User: A tyrosine sits on a helix at the heart of this site on UreE, a urease accessory protein from Sphingobacterium. How does my minibinder meet it?

Target: MLQVTDDNLALASAGLQEEQFCIEWFEAGRSLIKRKTVQGTALHLQRRNGKYLTDGQIIYQDADRYVRISTLPCTCMVLTAEDPAVIGDFCYDVGNRHLPVFCVGENAFGVAYDARLYEALASKFGAHLRLEKIKLLPHQALLYF

Starting binder: MNLEFVLKIFEFLIESFKVPEKKREKVEELLEDVADDLKDDGKDFVTKEEFEKLMREFEKILK

Predicted starting complex, target first:
Amino acid sequence: MLQVTDDNLALASAGLQEEQFCIEWFEAGRSLIKRKTVQGTALHLQRRNGKYLTDGQIIYQDADRYVRISTLPCTCMVLTAEDPAVIGDFCYDVGNRHLPVFCVGENAFGVAYDARLYEALASKFGAHLRLEKIKLLPHQALLYF
Amino acid sequence: MNLEFVLKIFEFLIESFKVPEKKREKVEELLEDVADDLKDDGKDFVTKEEFEKLMREFEKILK
Repeated sequence: MLQVTDDNLALASAGLQEEQFCIEWFEAGRSLIKRKTVQGTALHLQRRNGKYLTDGQIIYQDADRYVRISTLPCTCMVLTAEDPAVIGDFCYDVGNRHLPVFCVGENAFGVAYDARLYEALASKFGAHLRLEKIKLLPHQALLYF
Repeated sequence: MNLEFVLKIFEFLIESFKVPEKKREKVEELLEDVADDLKDDGKDFVTKEEFEKLMREFEKILK
């Protein structure tokens, strides 16, 4: 079992075996995560640097291997519109519900899937809204709660 | 909705629609006026009606 912090290390050498420490998007701000890597290494990750965990961050390295954070994709409701009023209305509506809105592409804005929210948003935004699997990353959010 | 979140939405809209620098100044003035009005009213939140008015003014600036 490894005890690690939220450092972001540079690879010391080529050829080391990569292990993946998977997180959900909403876990990027969690102070402690106790989980096995995909390869089976038990790891206790403690955040100490005041920053969110990022996809691709290397949190551990030794002579044999390194451990990289992998943010899992999730189903997202994605709004695409060319009219700024539609985008603004969407961002206001989702933000007023205290949910983060993410910039996920050119004129494309996402929020994590929830069935009840989807019913409301689909009714209001219609063809502007689609479902897509996306990695939601803290730097893409307007405000991250 | 608090003012900070509204400002973030507009920063995002400015970048997404590549608003020219000259028009950005007009948008900034609009947002400053809203911030001043909220301060005069003693509140830090923007109602849906106020936000919709902001969006209409923003669209006028884009034209």

Advisor: That is the target's Y92. Binder residues M1, K48 and F51 lie against it, and V46 and K48 make backbone hydrogen bonds to it. Along the binder's first helix, F5, I9, F12, L13 and F17 cover a largely nonpolar target surface that includes P84, I87, C91, F109 and L142. Every binding verdict here comes from assessing predicted structures, so neither structures nor outcomes are measured. Below, residues numbered up to 63 are the binder's, and higher numbers are the target's.

User: What happens with F12Q and F17Y?

Advisor: Predicted binding is about the same, so the starting sequence remains the working design. Q12 keeps the phenylalanine's contacts with the target's C103, F109 and L142, suggesting that an aromatic ring is optional there. Y17 adds a hydrogen bond to the backbone of E82 and a contact with N107, without a net benefit for the pair.

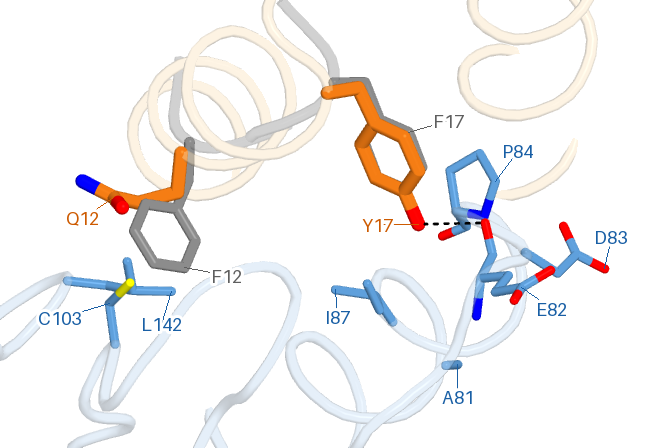
F17Y and F12Q near target E82, P84, C103 and L142, with old side chains gray, new ones orange and target residues blue. Throughout, dashed lines are the polar contacts of just the one model drawn; the text goes by what most predictions agree on, which may be fewer bonds.

User: How about E4I with K48R?

Advisor: This trial comes out level, and neither substitution is kept. Position 4 loses a faint contact with the target's L143. R48 retains the salt bridge to D89 and adds one to D93, but it is still a positive charge near the target's K124, which may limit the gain.

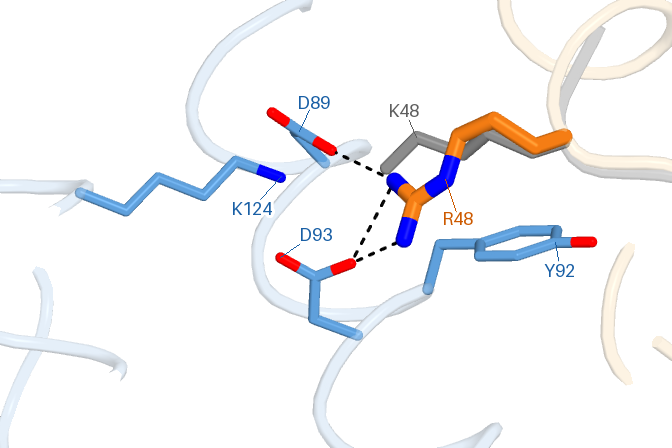
K48R beside target D89, Y92, D93 and K124.

User: And F17Y paired with E59R?

Advisor: The pair is expected to hurt binding. Arginine might seem a better neighbor than E59 for the target's acidic D83, but the variant has no reliable placement in which to check that. Since F17Y is tolerated alongside F12Q, suspicion leans toward R59 or the combination.

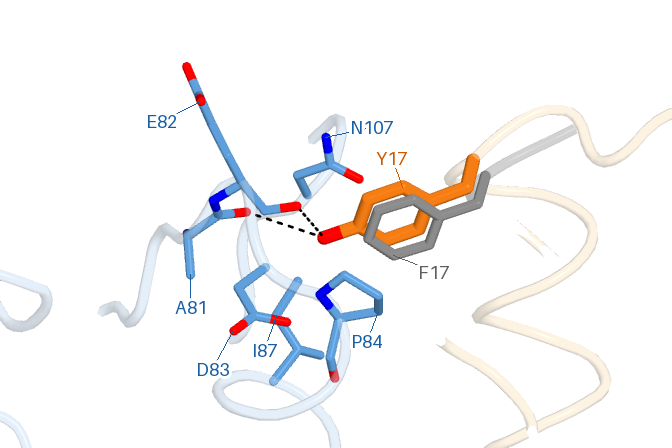
F17Y near target E82, P84, I87 and N107.

User: What do K8Y, S16D and T47L do together?

Advisor: They are predicted to diminish binding. In the working design, K8 rests on the target's L143, S16 grazes N107 and F109, and T47 just reaches Y92. The new contacts are uncertain, and the old ones do not reveal which substitution is responsible.

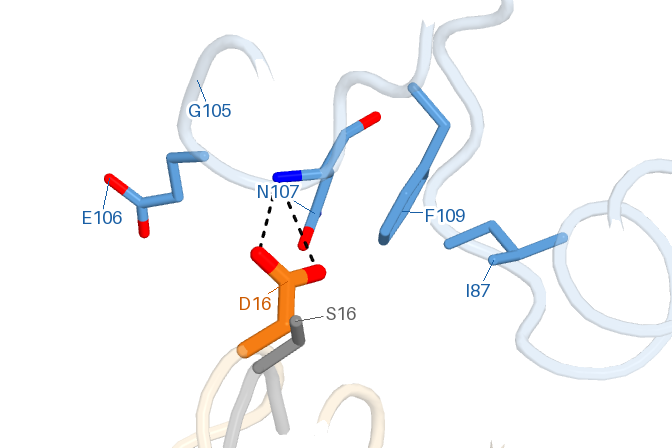
S16D near target E106, N107 and F109.

User: Suppose the substitutions are M1A and F5E.

Advisor: That variant comes out behind in the prediction. M1 ordinarily covers the target's Y92, G95 and N96, while F5 covers G95, L142 and L143. Shortening one and charging the other may remove too much packing at once, though no dependable pose confirms this.

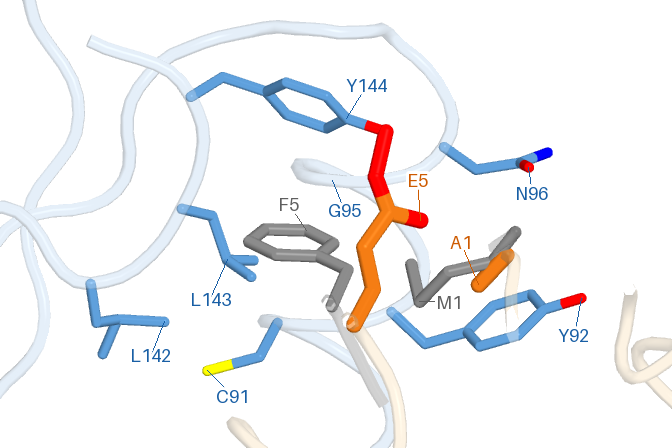
F5E and M1A near target Y92, G95, N96 and L143.

User: What about F5Y with I9R?

Advisor: These are expected to hurt binding badly, and the binder's position becomes unclear. Tyrosine adds only a hydroxyl to F5, whereas arginine puts a long, charged chain where I9 meets the target's C91. I9R looks the likelier cause, since burying a charge is costly, but the trial does not isolate it.

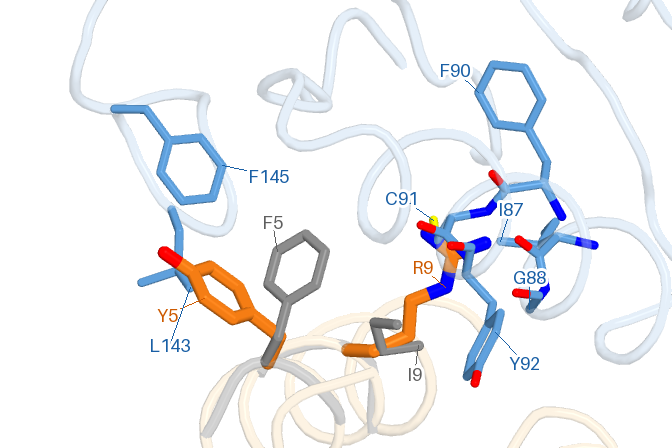
F5Y and I9R, laid onto the earlier design's pose, near target C91, Y92 and L143.

User: How do F12L and T47Y fare?

Advisor: The prediction is essentially unchanged, and they are set aside. L12 holds on to the target's F109 and L142 but loses C103, and Y47 skims Y92 just as threonine does. Elsewhere, M55 slips off G88. Position 12 again appears accommodating.

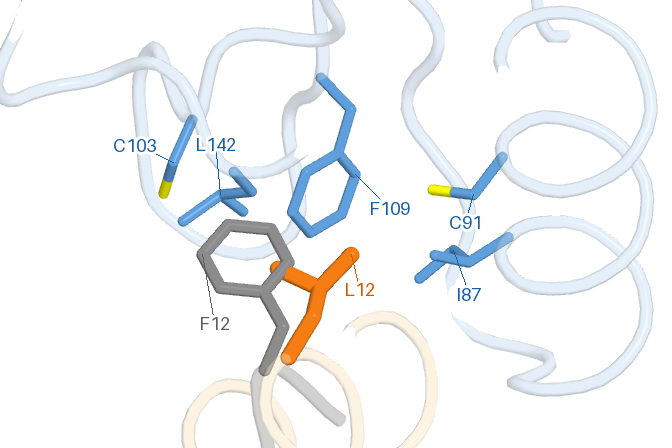
F12L near target C103, F109 and L142.

User: And I9Q with F12N?

Advisor: This pair falls far behind in the prediction. Polar amides replace the nonpolar side chains facing the target's C91, C103, F109 and L142, and no trustworthy pose emerges. The earlier tolerance of glutamine at 12 points toward I9Q, although the shorter asparagine could contribute.

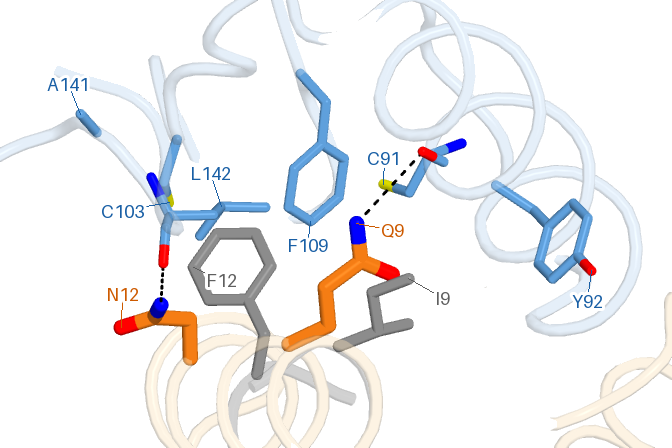
F12N and I9Q near target C91, C103, F109 and L142.

User: What comes of E4D, F51M and M55H?

Advisor: They are predicted to diminish binding sharply. E4 is peripheral, but F51 lies over the target's G88 and Y92, and M55 over P84 and G88. Glycine leaves a flat patch on a helix that a ring can cover well, so losing F51 may matter. The new arrangement is too uncertain to say more.

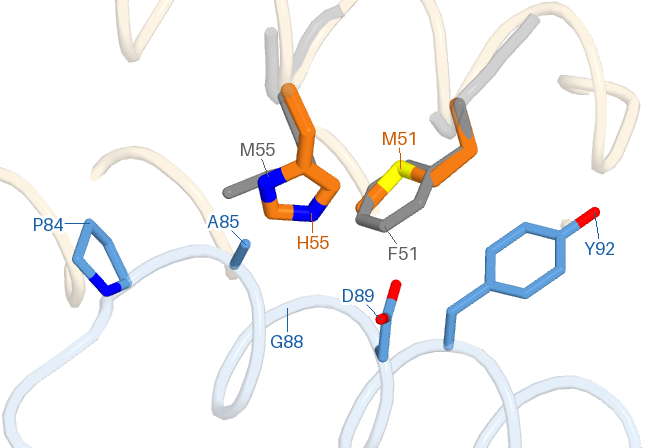
M55H and F51M near target P84, G88 and Y92.

User: What if M55S comes with E59P?

Advisor: That is expected to hurt, and the binder cannot be placed with confidence. Serine offers less surface than methionine to the target's P84 and G88. Proline removes a negative charge near D83, but it lacks a backbone NH and may distort the binder's third helix.

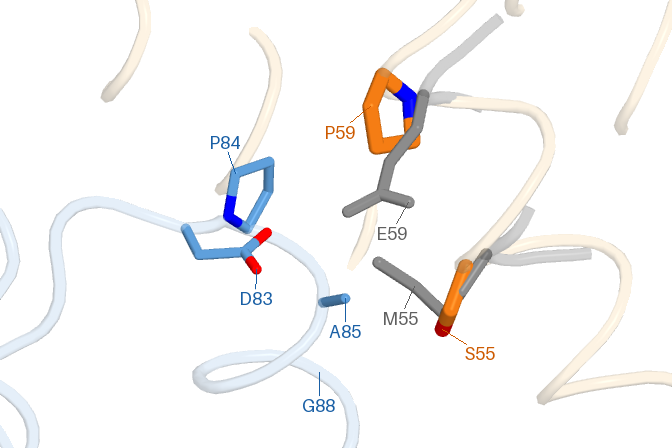
M55S and E59P near target D83, P84, A85 and G88.

User: How does a trial of E4D, F5W and F58L go?

Advisor: It comes out behind in the prediction. Tryptophan could crowd the space F5 occupies by the target's G95, L142 and L143, and leucine might fall short of P84, which F58 reaches. Without a settled pose, both ideas are conjecture.

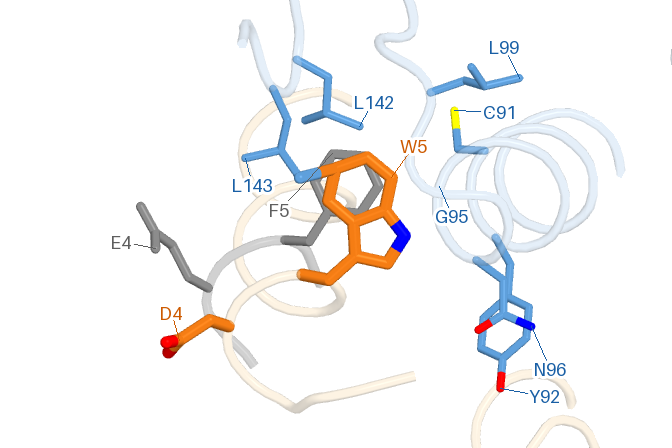
F5W and E4D near target G95, L142 and L143.

User: And F12L, L13R and L62F?

Advisor: Together they are expected to hurt a great deal. F12L is tolerated in an earlier trial, and L62 only brushes the target's P84. L13 nestles against the nonpolar P84 and I87, making arginine there the main suspect, though its contacts cannot be read reliably. The working design is still the starting sequence.

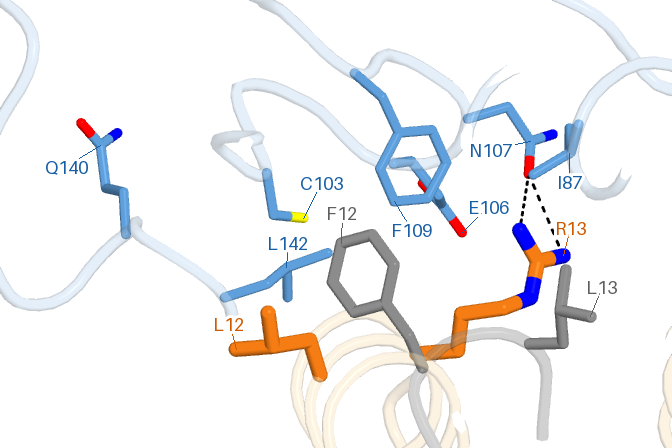
F12L and L13R near target I87, C103, F109 and L142.

User: What about F12H, F51Y and E59M?

Advisor: This set is predicted to boost binding and becomes the working design. Y51 keeps a ring against the target's Y92 and adds hydrogen bonds to the backbone of G88 and D89. M59 exchanges a like charge near D83 for nonpolar contact with P84, while H12 retains F109 and L142.

Elsewhere, V6 and I9 gain contact with Y92, and F5 with C91, as M55 and F58 lose their packing. The new hydroxyl and the relief of repulsion are both plausible causes, but neither is tested alone.

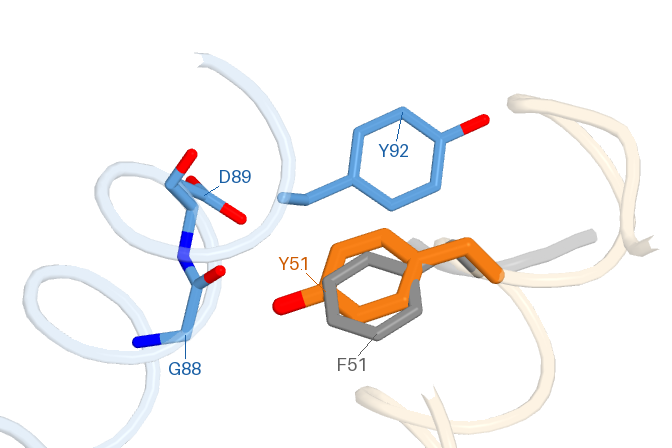
F51Y beside target G88, D89 and Y92.

User: From there, what do K8F, I9L and K18N do?

Advisor: They put the design far behind in the prediction. F8 settles against the target's L143, and N18 gives up a marginal contact with E106. L9 still meets C91 but trades Y92 for G88. Leucine is about as hydrophobic as isoleucine, so if position 9 is responsible, the branching of its side chain probably matters.

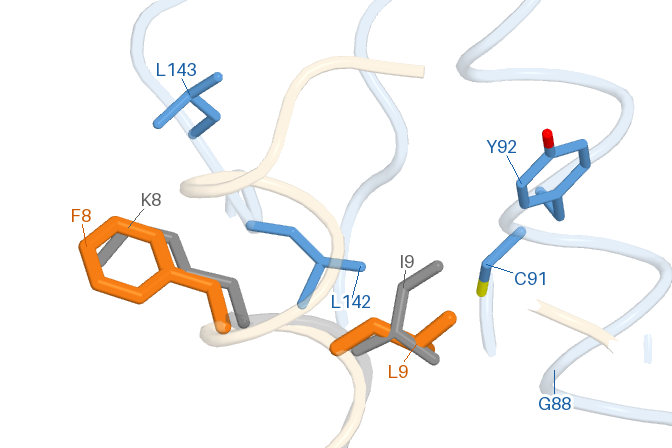
I9L and K8F near target G88, C91, Y92 and L143.

User: And I9L with F17Y?

Advisor: These too are predicted to diminish binding greatly, and are dropped. Y17 hydrogen bonds to the target backbone at A81 and E82 but leaves I87, and K18 gains a salt bridge to E106. Meanwhile, both L9 and V6 lose Y92. The recurrence of I9L suggests that the fit near Y92 outweighs added polar contacts at the edge.

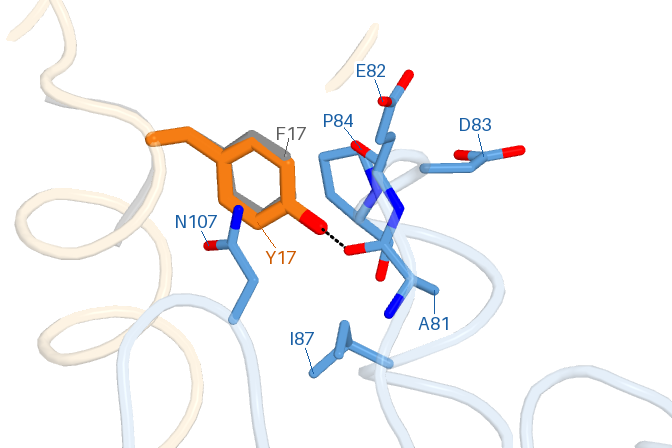
F17Y near target A81, E82, P84 and I87.

User: How do T47N and K60D compare with the working design?

Advisor: They come out ahead in the prediction, and both are carried forward. Where T47 hardly reaches the target's Y92, N47 makes a backbone hydrogen bond to it, perhaps because the loop sits differently. M1 gains a backbone hydrogen bond to N96, while F5 loses C91, G95 and L142. Position 60 makes no lasting contact before or after, so contacts cannot explain any part it plays.

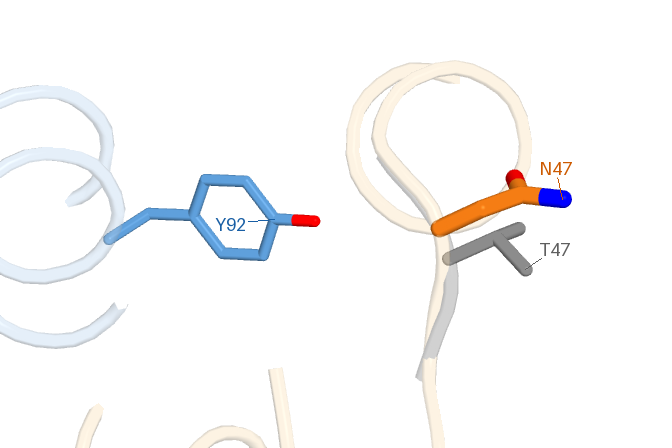
T47N beside target Y92.

User: What happens with F5D and K48Q?

Advisor: They are expected to help, and both join the working design. F5 by now lies against the target's L143 and F145. D5 keeps L143 and meets Y144, forming a hydrogen bond with it, and M1 also reaches L143. Q48 preserves the backbone hydrogen bond to Y92, rests against that residue and removes the positive charge near K124.

An acid at position 5 fares differently here than in the trial of F5E with M1A. Retaining M1, the shorter side chain, the shifted interface or K48Q could each account for that.

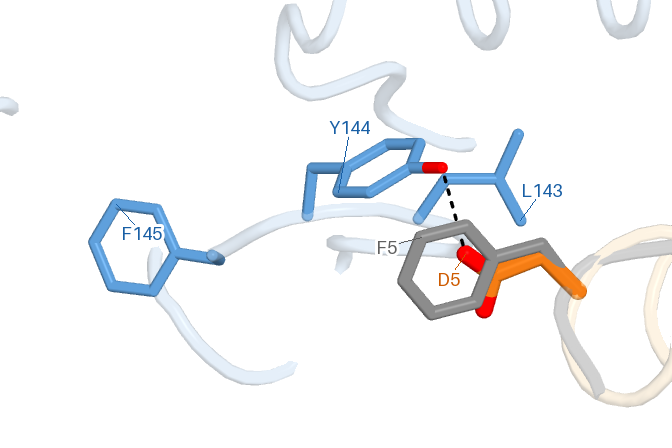
F5D beside target L143, Y144 and F145.

User: And K8R, E11R and E21K?

Advisor: Predicted binding holds steady, so the working design stays as it is. R8 touches the target's L142 in place of L143, and positions 11 and 21 have no stable contact with either charge. I9 loses Y92 without an evident penalty, so that contact alone is unlikely to explain the I9L results.

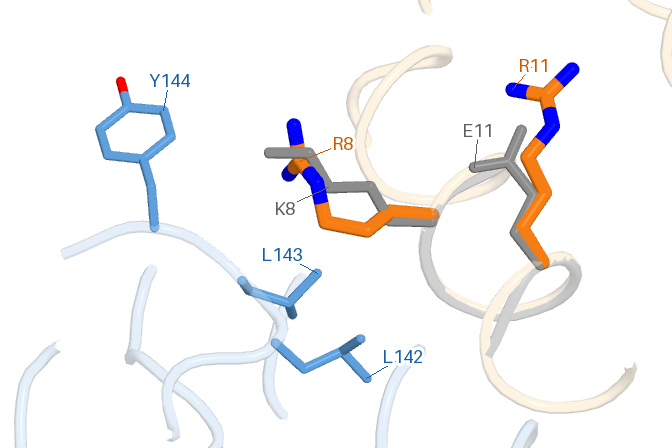
K8R and E11R with target L142, L143 and Y144.

User: Which design is best overall?

Advisor: The one carrying F5D, F12H, T47N, K48Q, F51Y, E59M and K60D. It comes out far ahead of the start in the prediction, with a confidently modelled interface.

Final binder: MNLEDVLKIFEHLIESFKVPEKKREKVEELLEDVADDLKDDGKDFVNQEEYEKLMREFMDILK

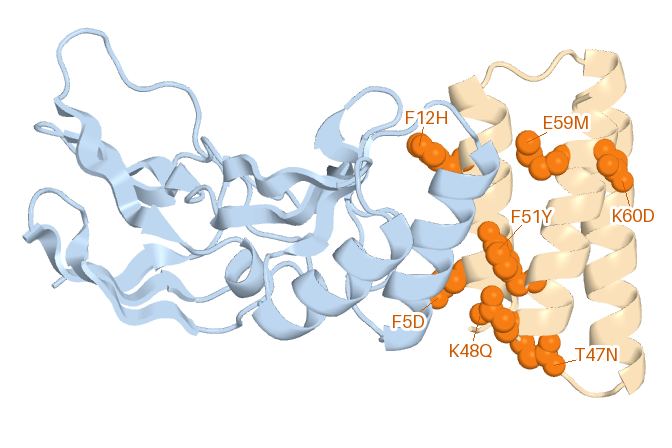
The whole final complex, with the target pale blue, the binder pale orange and side chains that differ from the start as orange spheres.

User: So what does this target want from a binder?

Advisor: The predictions favor surrounding the target's Y92, with packing from binder M1, V6, I9, Q48 and Y51 and backbone hydrogen bonds from positions 46 to 48. They favor tyrosine at 51, able to bond with G88 and D89, and neutral side chains at 48 and 59, near the target's K124 and D83. They also favor keeping isoleucine at 9 against C91, and nonpolar L13 and F17 over P84 and I87. Position 12 accepts several kinds of side chain, and position 5 can be an aspartate that bonds to Y144.

The changes to avoid, by these predictions, are replacing I9, even with leucine, putting arginine at 13, stripping M1 and F5 together, and pairing a polar residue at 55 with proline at 59 or loss of the ring at 51. Because every trial combines substitutions, each of these preferences is an inference from the combinations tried.